# Nanobody mutations against nicotinate-nucleotide adenylyltransferase

The target is nicotinate-nucleotide adenylyltransferase from Xanthomonas.

Target sequence: MPSLDFRFSGSPVPGPRSRTLHLIYGGTFDPIHNGHLAIARAARDAFAVPVRLMPAADPPHRQAPGADARQRCEMLALAIAGEAGLLLDRHELQRALAQPGVASYSIDTVRELRAELGPATSLALLIGADSLVGFNTWRDWRGLLDAVHLVVADRADSGWERALPAELAQALAGRWAASP

Starting nanobody (numbered sequentially, like the target): QVQLVESGGGLVQAGGSLRLSCAVSGRSVSAYDHGWFRQAPGKEREFVAGIGPFDDKTYVADSAKGRFTISRDNAKNSVYLQMDSLKPEDTALYYCAATQLYVLGEEFKTSDFTYWGQGTQVTVSS

All structures and binding outcomes here are computed, and none has been checked by experiment.

## Candidate 1

Problem: The reference, meaning the best design so far, is the starting nanobody. Consider F54G in its CDR2, where F54 rests against target L97. Does it raise, lower or preserve predicted binding?

Solution: Lowers it, leaving no reliable pose. Glycine has no side chain to cover L97, which probably explains the drop.

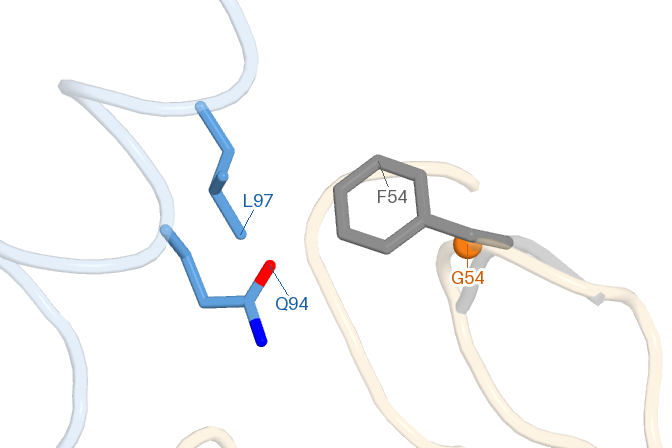
F54G near target Q94 and L97, with the old side chain gray, the new one orange and target residues blue. Each close-up shows one of several predicted models, with close polar atoms joined by dashes; only those that persist from model to model count as bonds in the text.

## Candidate 2

Problem: Binder D33 forms a salt bridge with target R90, F54 touches target L97, and L101 touches target L87 and D89. Binder Y102 lies against target C73, A77, L88 and R90. Briefly: D33T, F54L, L101F, Y102F and predicted binding?

Solution: They impair it severely. Losing the salt bridge may contribute, but no mutation is isolated.

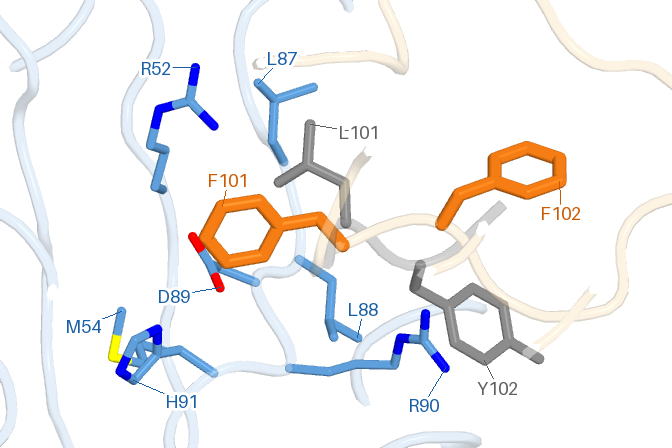
Y102F and L101F overlaid on the reference pose, near target L87, L88, D89 and R90.

## Candidate 3

Problem: F54Y adds a hydroxyl to the binder ring touching target L97. Is predicted binding stronger or weaker?

Solution: Much weaker. The hydroxyl may be poorly accommodated, though without a trustworthy pose this is conjecture.

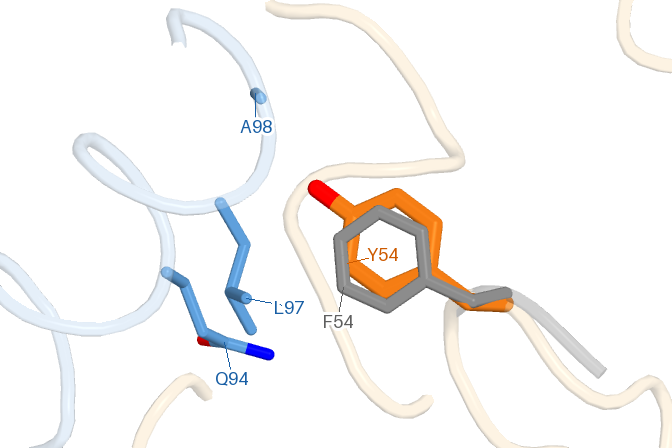
F54Y near target Q94, L97 and A98.

## Candidate 4

Problem: Binder F54 and L101 touch target L97 and L87/D89 respectively, Q100 hydrogen-bonds to target R90 and H91, and T114 grazes target H22 and R52. Can I order F54E, Q100N, L101P and T114S together without worrying about losing binding?

Solution: No, predicted binding drops sharply. A charge beside target L97 or a proline constraining CDR3 could be responsible.

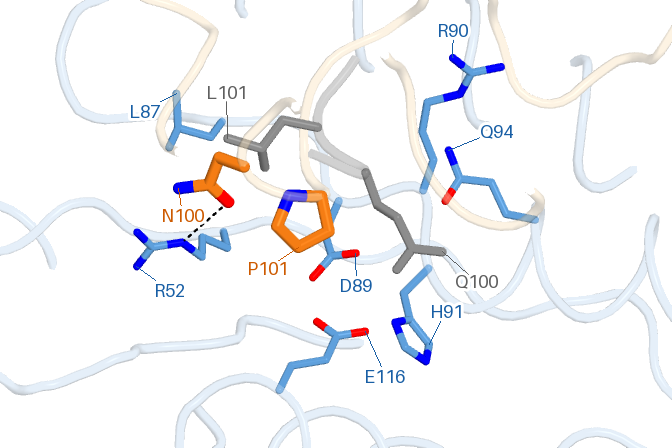
L101P and Q100N near target L87, D89, R90 and H91.

## Candidate 5

Problem: Consider R27L in CDR1, where R27 lies against target E116 and forms a salt bridge with it. Does it raise, lower or preserve predicted binding?

Solution: Lowers it greatly. Leucine cannot pair with a carboxylate, so the lost charge is the likely cause.

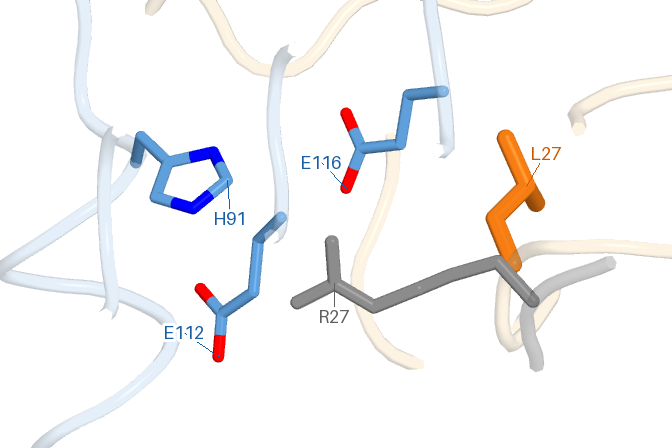
R27L overlaid on the reference pose, near target E112 and E116.

## Candidate 6

Problem: Binder Y32 and T99 brush target E116 and R90 respectively, and L101 touches target L87 and D89. Binder Y115 hydrogen-bonds to target E116 and contacts L117. Briefly: Y32W, T99V, L101D, Y115M and predicted binding?

Solution: They impair it badly. Binder D101 might repel target D89, and methionine lacks tyrosine's hydroxyl, but the effects cannot be separated.

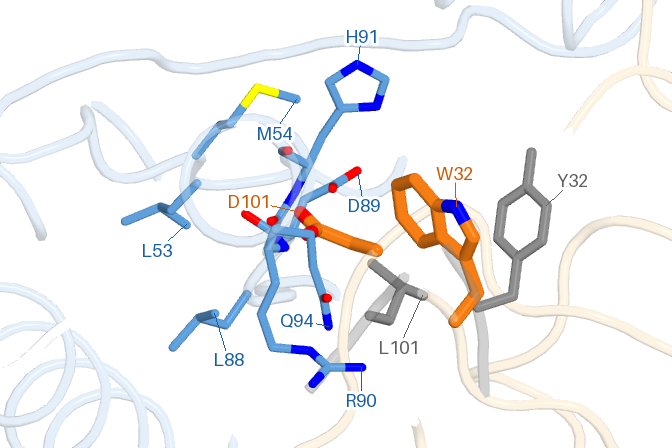
L101D and Y32W overlaid on the reference pose, near target L88, D89, R90 and H91.

## Candidate 7

Problem: Binder S30 has no lasting target contact, A31 and P53 graze target Q94, and Q100 hydrogen-bonds to target R90 and H91. With S30D, A31Y, P53A and Q100N, is predicted binding stronger or weaker?

Solution: Stronger, and this becomes the reference. Binder Y31 reaches target R95 and A98 and hydrogen-bonds to Q99, while D30, A53 and N100 behave much like their predecessors. The tyrosine's added surface may help, but credit belongs to the set.

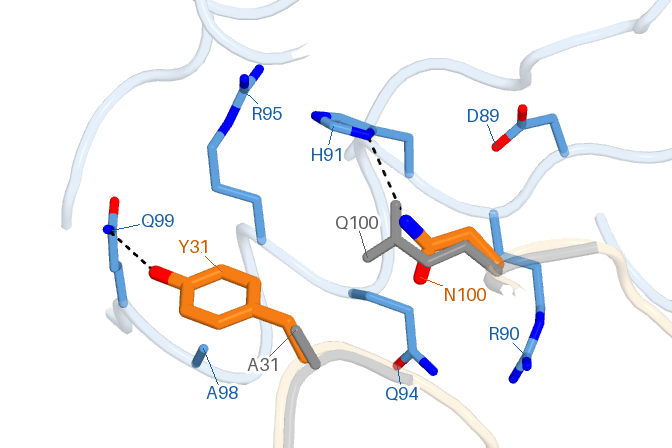
Q100N and A31Y near target R90, H91, R95, A98 and Q99.

## Candidate 8

Problem: Binder N100 hydrogen-bonds to target R90 and H91. Can I order the reversion N100Q without worrying about losing binding?

Solution: No, predicted binding falls steeply. Glutamine made the same contacts in the starting design, so they do not explain this. The shorter amide may fit better alongside the other new residues.

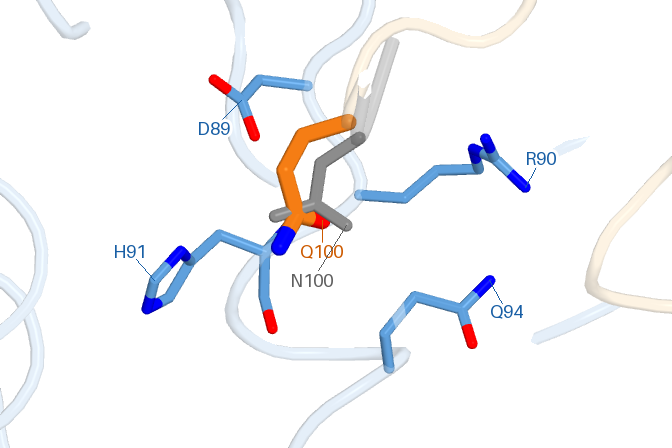
N100Q near target D89, R90, H91 and Q94.

## Candidate 9

Problem: Consider Y31A, D33G, F54E and N100Q. On the target, Y31 touches R95, A98 and Q99, D33 pairs with R90, F54 covers Q94, L97 and A98, and N100 bonds to R90 and H91. Do the mutations raise, lower or preserve predicted binding?

Solution: They lower it greatly. N100Q was damaging alone, so the others' share is unknown.

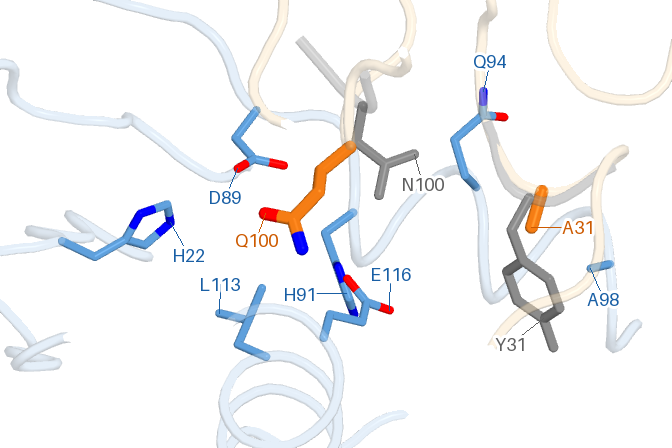
N100Q and Y31A overlaid on the reference pose, near target H91, Q94 and A98.

## Candidate 10

Problem: Binder L101 sits against target L87 and D89. Briefly: L101H and predicted binding?

Solution: Impairs it severely. A flat, polar imidazole probably suits target L87 less well than an aliphatic side chain.

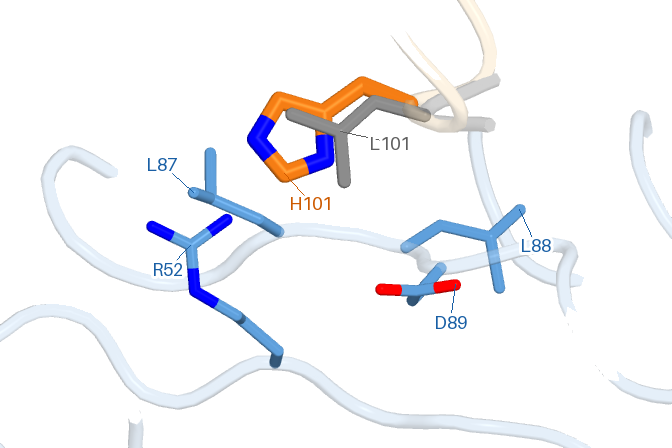
L101H near target R52, L87, L88 and D89.

## Candidate 11

Problem: F54W enlarges the binder ring lying on target Q94, L97 and A98. Is predicted binding stronger or weaker?

Solution: Stronger, and W54 joins the reference. It spans target A69, R70, C73, R90, Q94 and L97, with a hydrogen bond to Q94 and a backbone one to R70. Binder Y102 gains target E74 and binder L104 gains target A77, while binder Y31 leaves target R95. The broad indole seems to fill space that neither phenylalanine nor tyrosine fits as well.

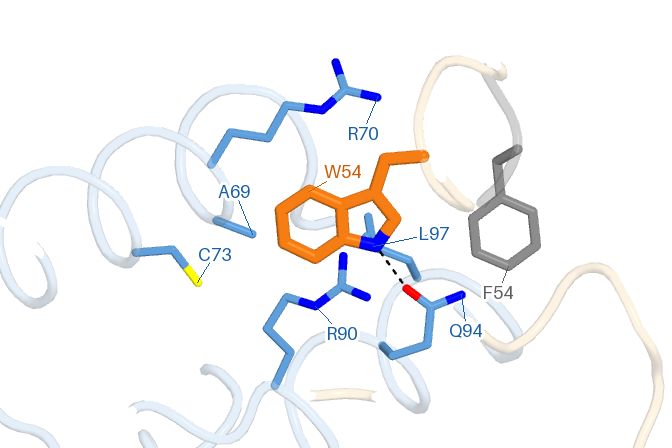
F54W, with the old binder overlaid on the new pose, near target A69, R70, C73, R90, Q94 and L97.

## Candidate 12

Problem: Binder Y102 contacts target C73, E74, A77, L88 and R90, and its backbone bonds to that of L88. Can I order Y102S without worrying about losing binding?

Solution: No, expect a large drop. Serine could keep the backbone bond, so the missing ring is the likely cause.

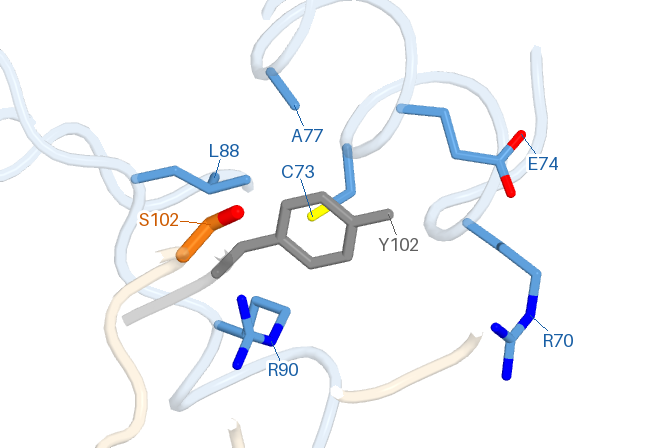
Y102S near target C73, E74, A77, L88 and R90.

## Candidate 13

Problem: Consider R27K, W54L, N100Y and L101G. On the target, R27 pairs with E112 and E116, W54 covers the patch around C73 and L97, N100 bonds to R90, and L101 touches L87 and D89. Do the mutations raise, lower or preserve predicted binding?

Solution: They lower it sharply. Lost packing at binder positions 54 and 101 is plausible, and lysine's own effect is unknown.

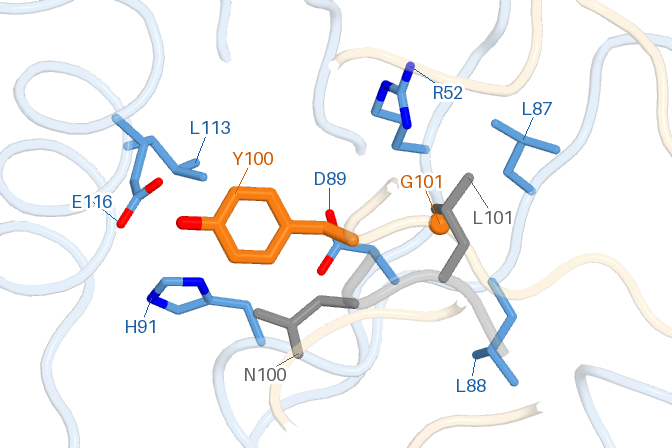
N100Y and L101G near target L87, L88, D89 and H91.

## Candidate 14

Problem: Binder Y31 now touches target Q94 and bonds to the H91 backbone. Binder Y32 and Y115 hydrogen-bond to target E116, and D33 pairs with target R90. Briefly: Y31D, Y32W, D33S, Y115R and predicted binding?

Solution: They impair it heavily. Several polar contacts are probably disrupted together, and none can be singled out.

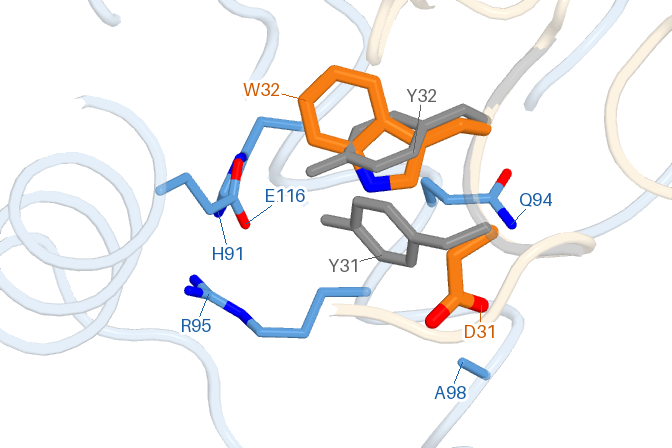
Y31D and Y32W overlaid on the reference pose, near target H91, Q94 and E116.

## Candidate 15

Problem: Binder K109, in CDR3, makes no persistent target contact. With K109R, is predicted binding stronger or weaker?

Solution: Neither; about equal, so the reference keeps K109. Arginine retains the charge and also stays clear of the target, which probably explains the tie. Elsewhere, binder D30 gains a backbone hydrogen bond to target Q94, and binder Q1 loses touch with target G118.

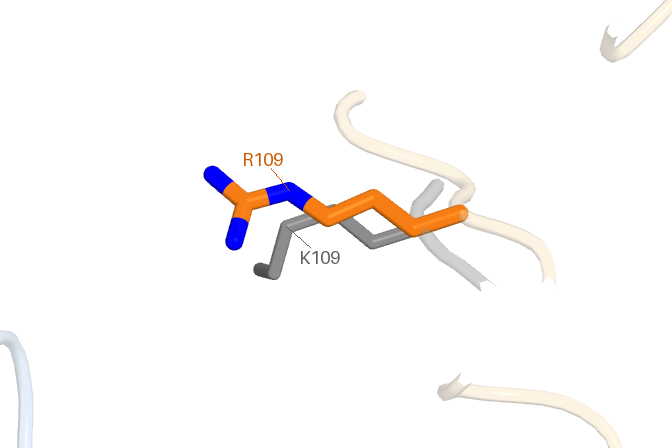
K109R, with no target residue near enough to draw.

## Candidate 16

Problem: Binder N100 holds target R90 through backbone hydrogen bonds. Can I order N100D without worrying about losing binding?

Solution: No, predicted binding drops steeply. Aspartate is similar in shape, so its charge may be unwelcome near target D89 and E116.

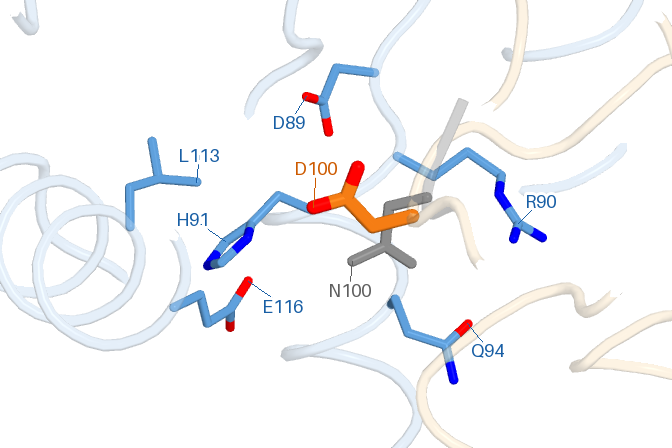
N100D overlaid on the reference pose, near target D89, R90, H91 and E116.

## Candidate 17

Problem: Consider L101V, which shortens the binder side chain touching target L87 and D89. Does it raise, lower or preserve predicted binding?

Solution: Raises it, and V101 enters the reference. Valine keeps target L87 and releases D89. Binder Y31 gains a backbone hydrogen bond to target Q94. At target R90, binder N100 trades a hydrogen bond for packing, and binder Y102 loses contact. A compact hydrophobic group may let the loop settle better, though the contacts give no clear explanation.

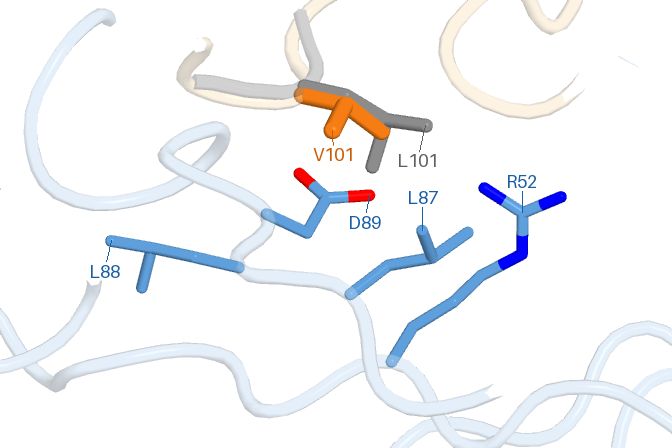
L101V near target R52, L87, L88 and D89.

## Candidate 18

Problem: Binder D33 pairs with target R90, A53 skims target R90 and Q94, W54 covers the target patch around C73 and L97, and V101 touches target L87. Briefly: D33G, A53P, W54E, V101L and predicted binding?

Solution: They impair it severely, and the reference stands. Losing the indole and the salt bridge probably both matter, though neither is isolated here.

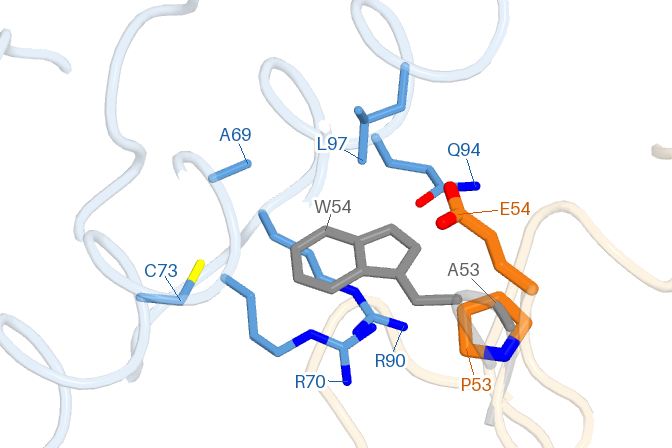
W54E and A53P overlaid on the reference pose, near target R70, C73, R90, Q94 and L97.

## What the predictions favor

Candidate 17 is the best design, carrying S30D, A31Y, P53A, F54W, Q100N and L101V. Its interface is modelled with confidence, and its predicted binding is far better than the starting nanobody's.

Final sequence: QVQLVESGGGLVQAGGSLRLSCAVSGRSVDYYDHGWFRQAPGKEREFVAGIGAWDDKTYVADSAKGRFTISRDNAKNSVYLQMDSLKPEDTALYYCAATNVYVLGEEFKTSDFTYWGQGTQVTVSS

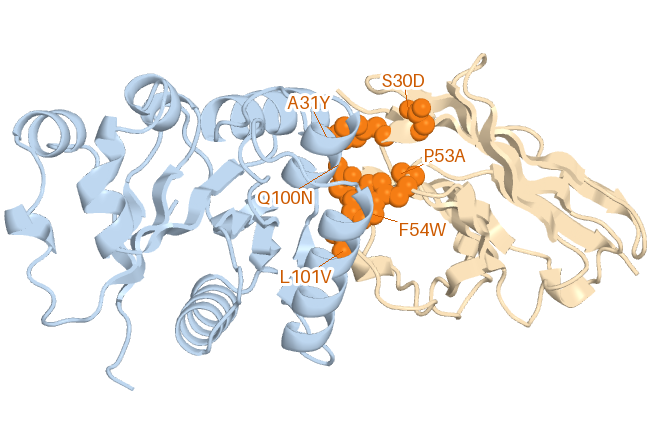
The final complex, with the target pale blue, the binder pale orange and mutated side chains as orange spheres.

The predictions favor large aromatics against the target's helices: binder W54 across target A69, R70, C73, R90, Q94 and L97, and binder Y102 on target C73, E74 and A77. Between them in sequence, CDR3 prefers a short neutral amide at 100 and a compact hydrophobic residue at 101, facing target L87. Binder N100 and Y102 also pair their backbones with target R90 and L88.

Target E112 and E116 favor a positive partner, supplied by binder R27. Binder Y32 and Y115 hydrogen-bond to E116, binder D33 pairs with target R90, and binder Y31 rests on target Q94. These look worth keeping, although they were only changed in combinations.

In the binder, the predictions argue against glycine or tyrosine at 54, leucine at 27, aspartate or a return to glutamine at 100, histidine at 101 and serine at 102.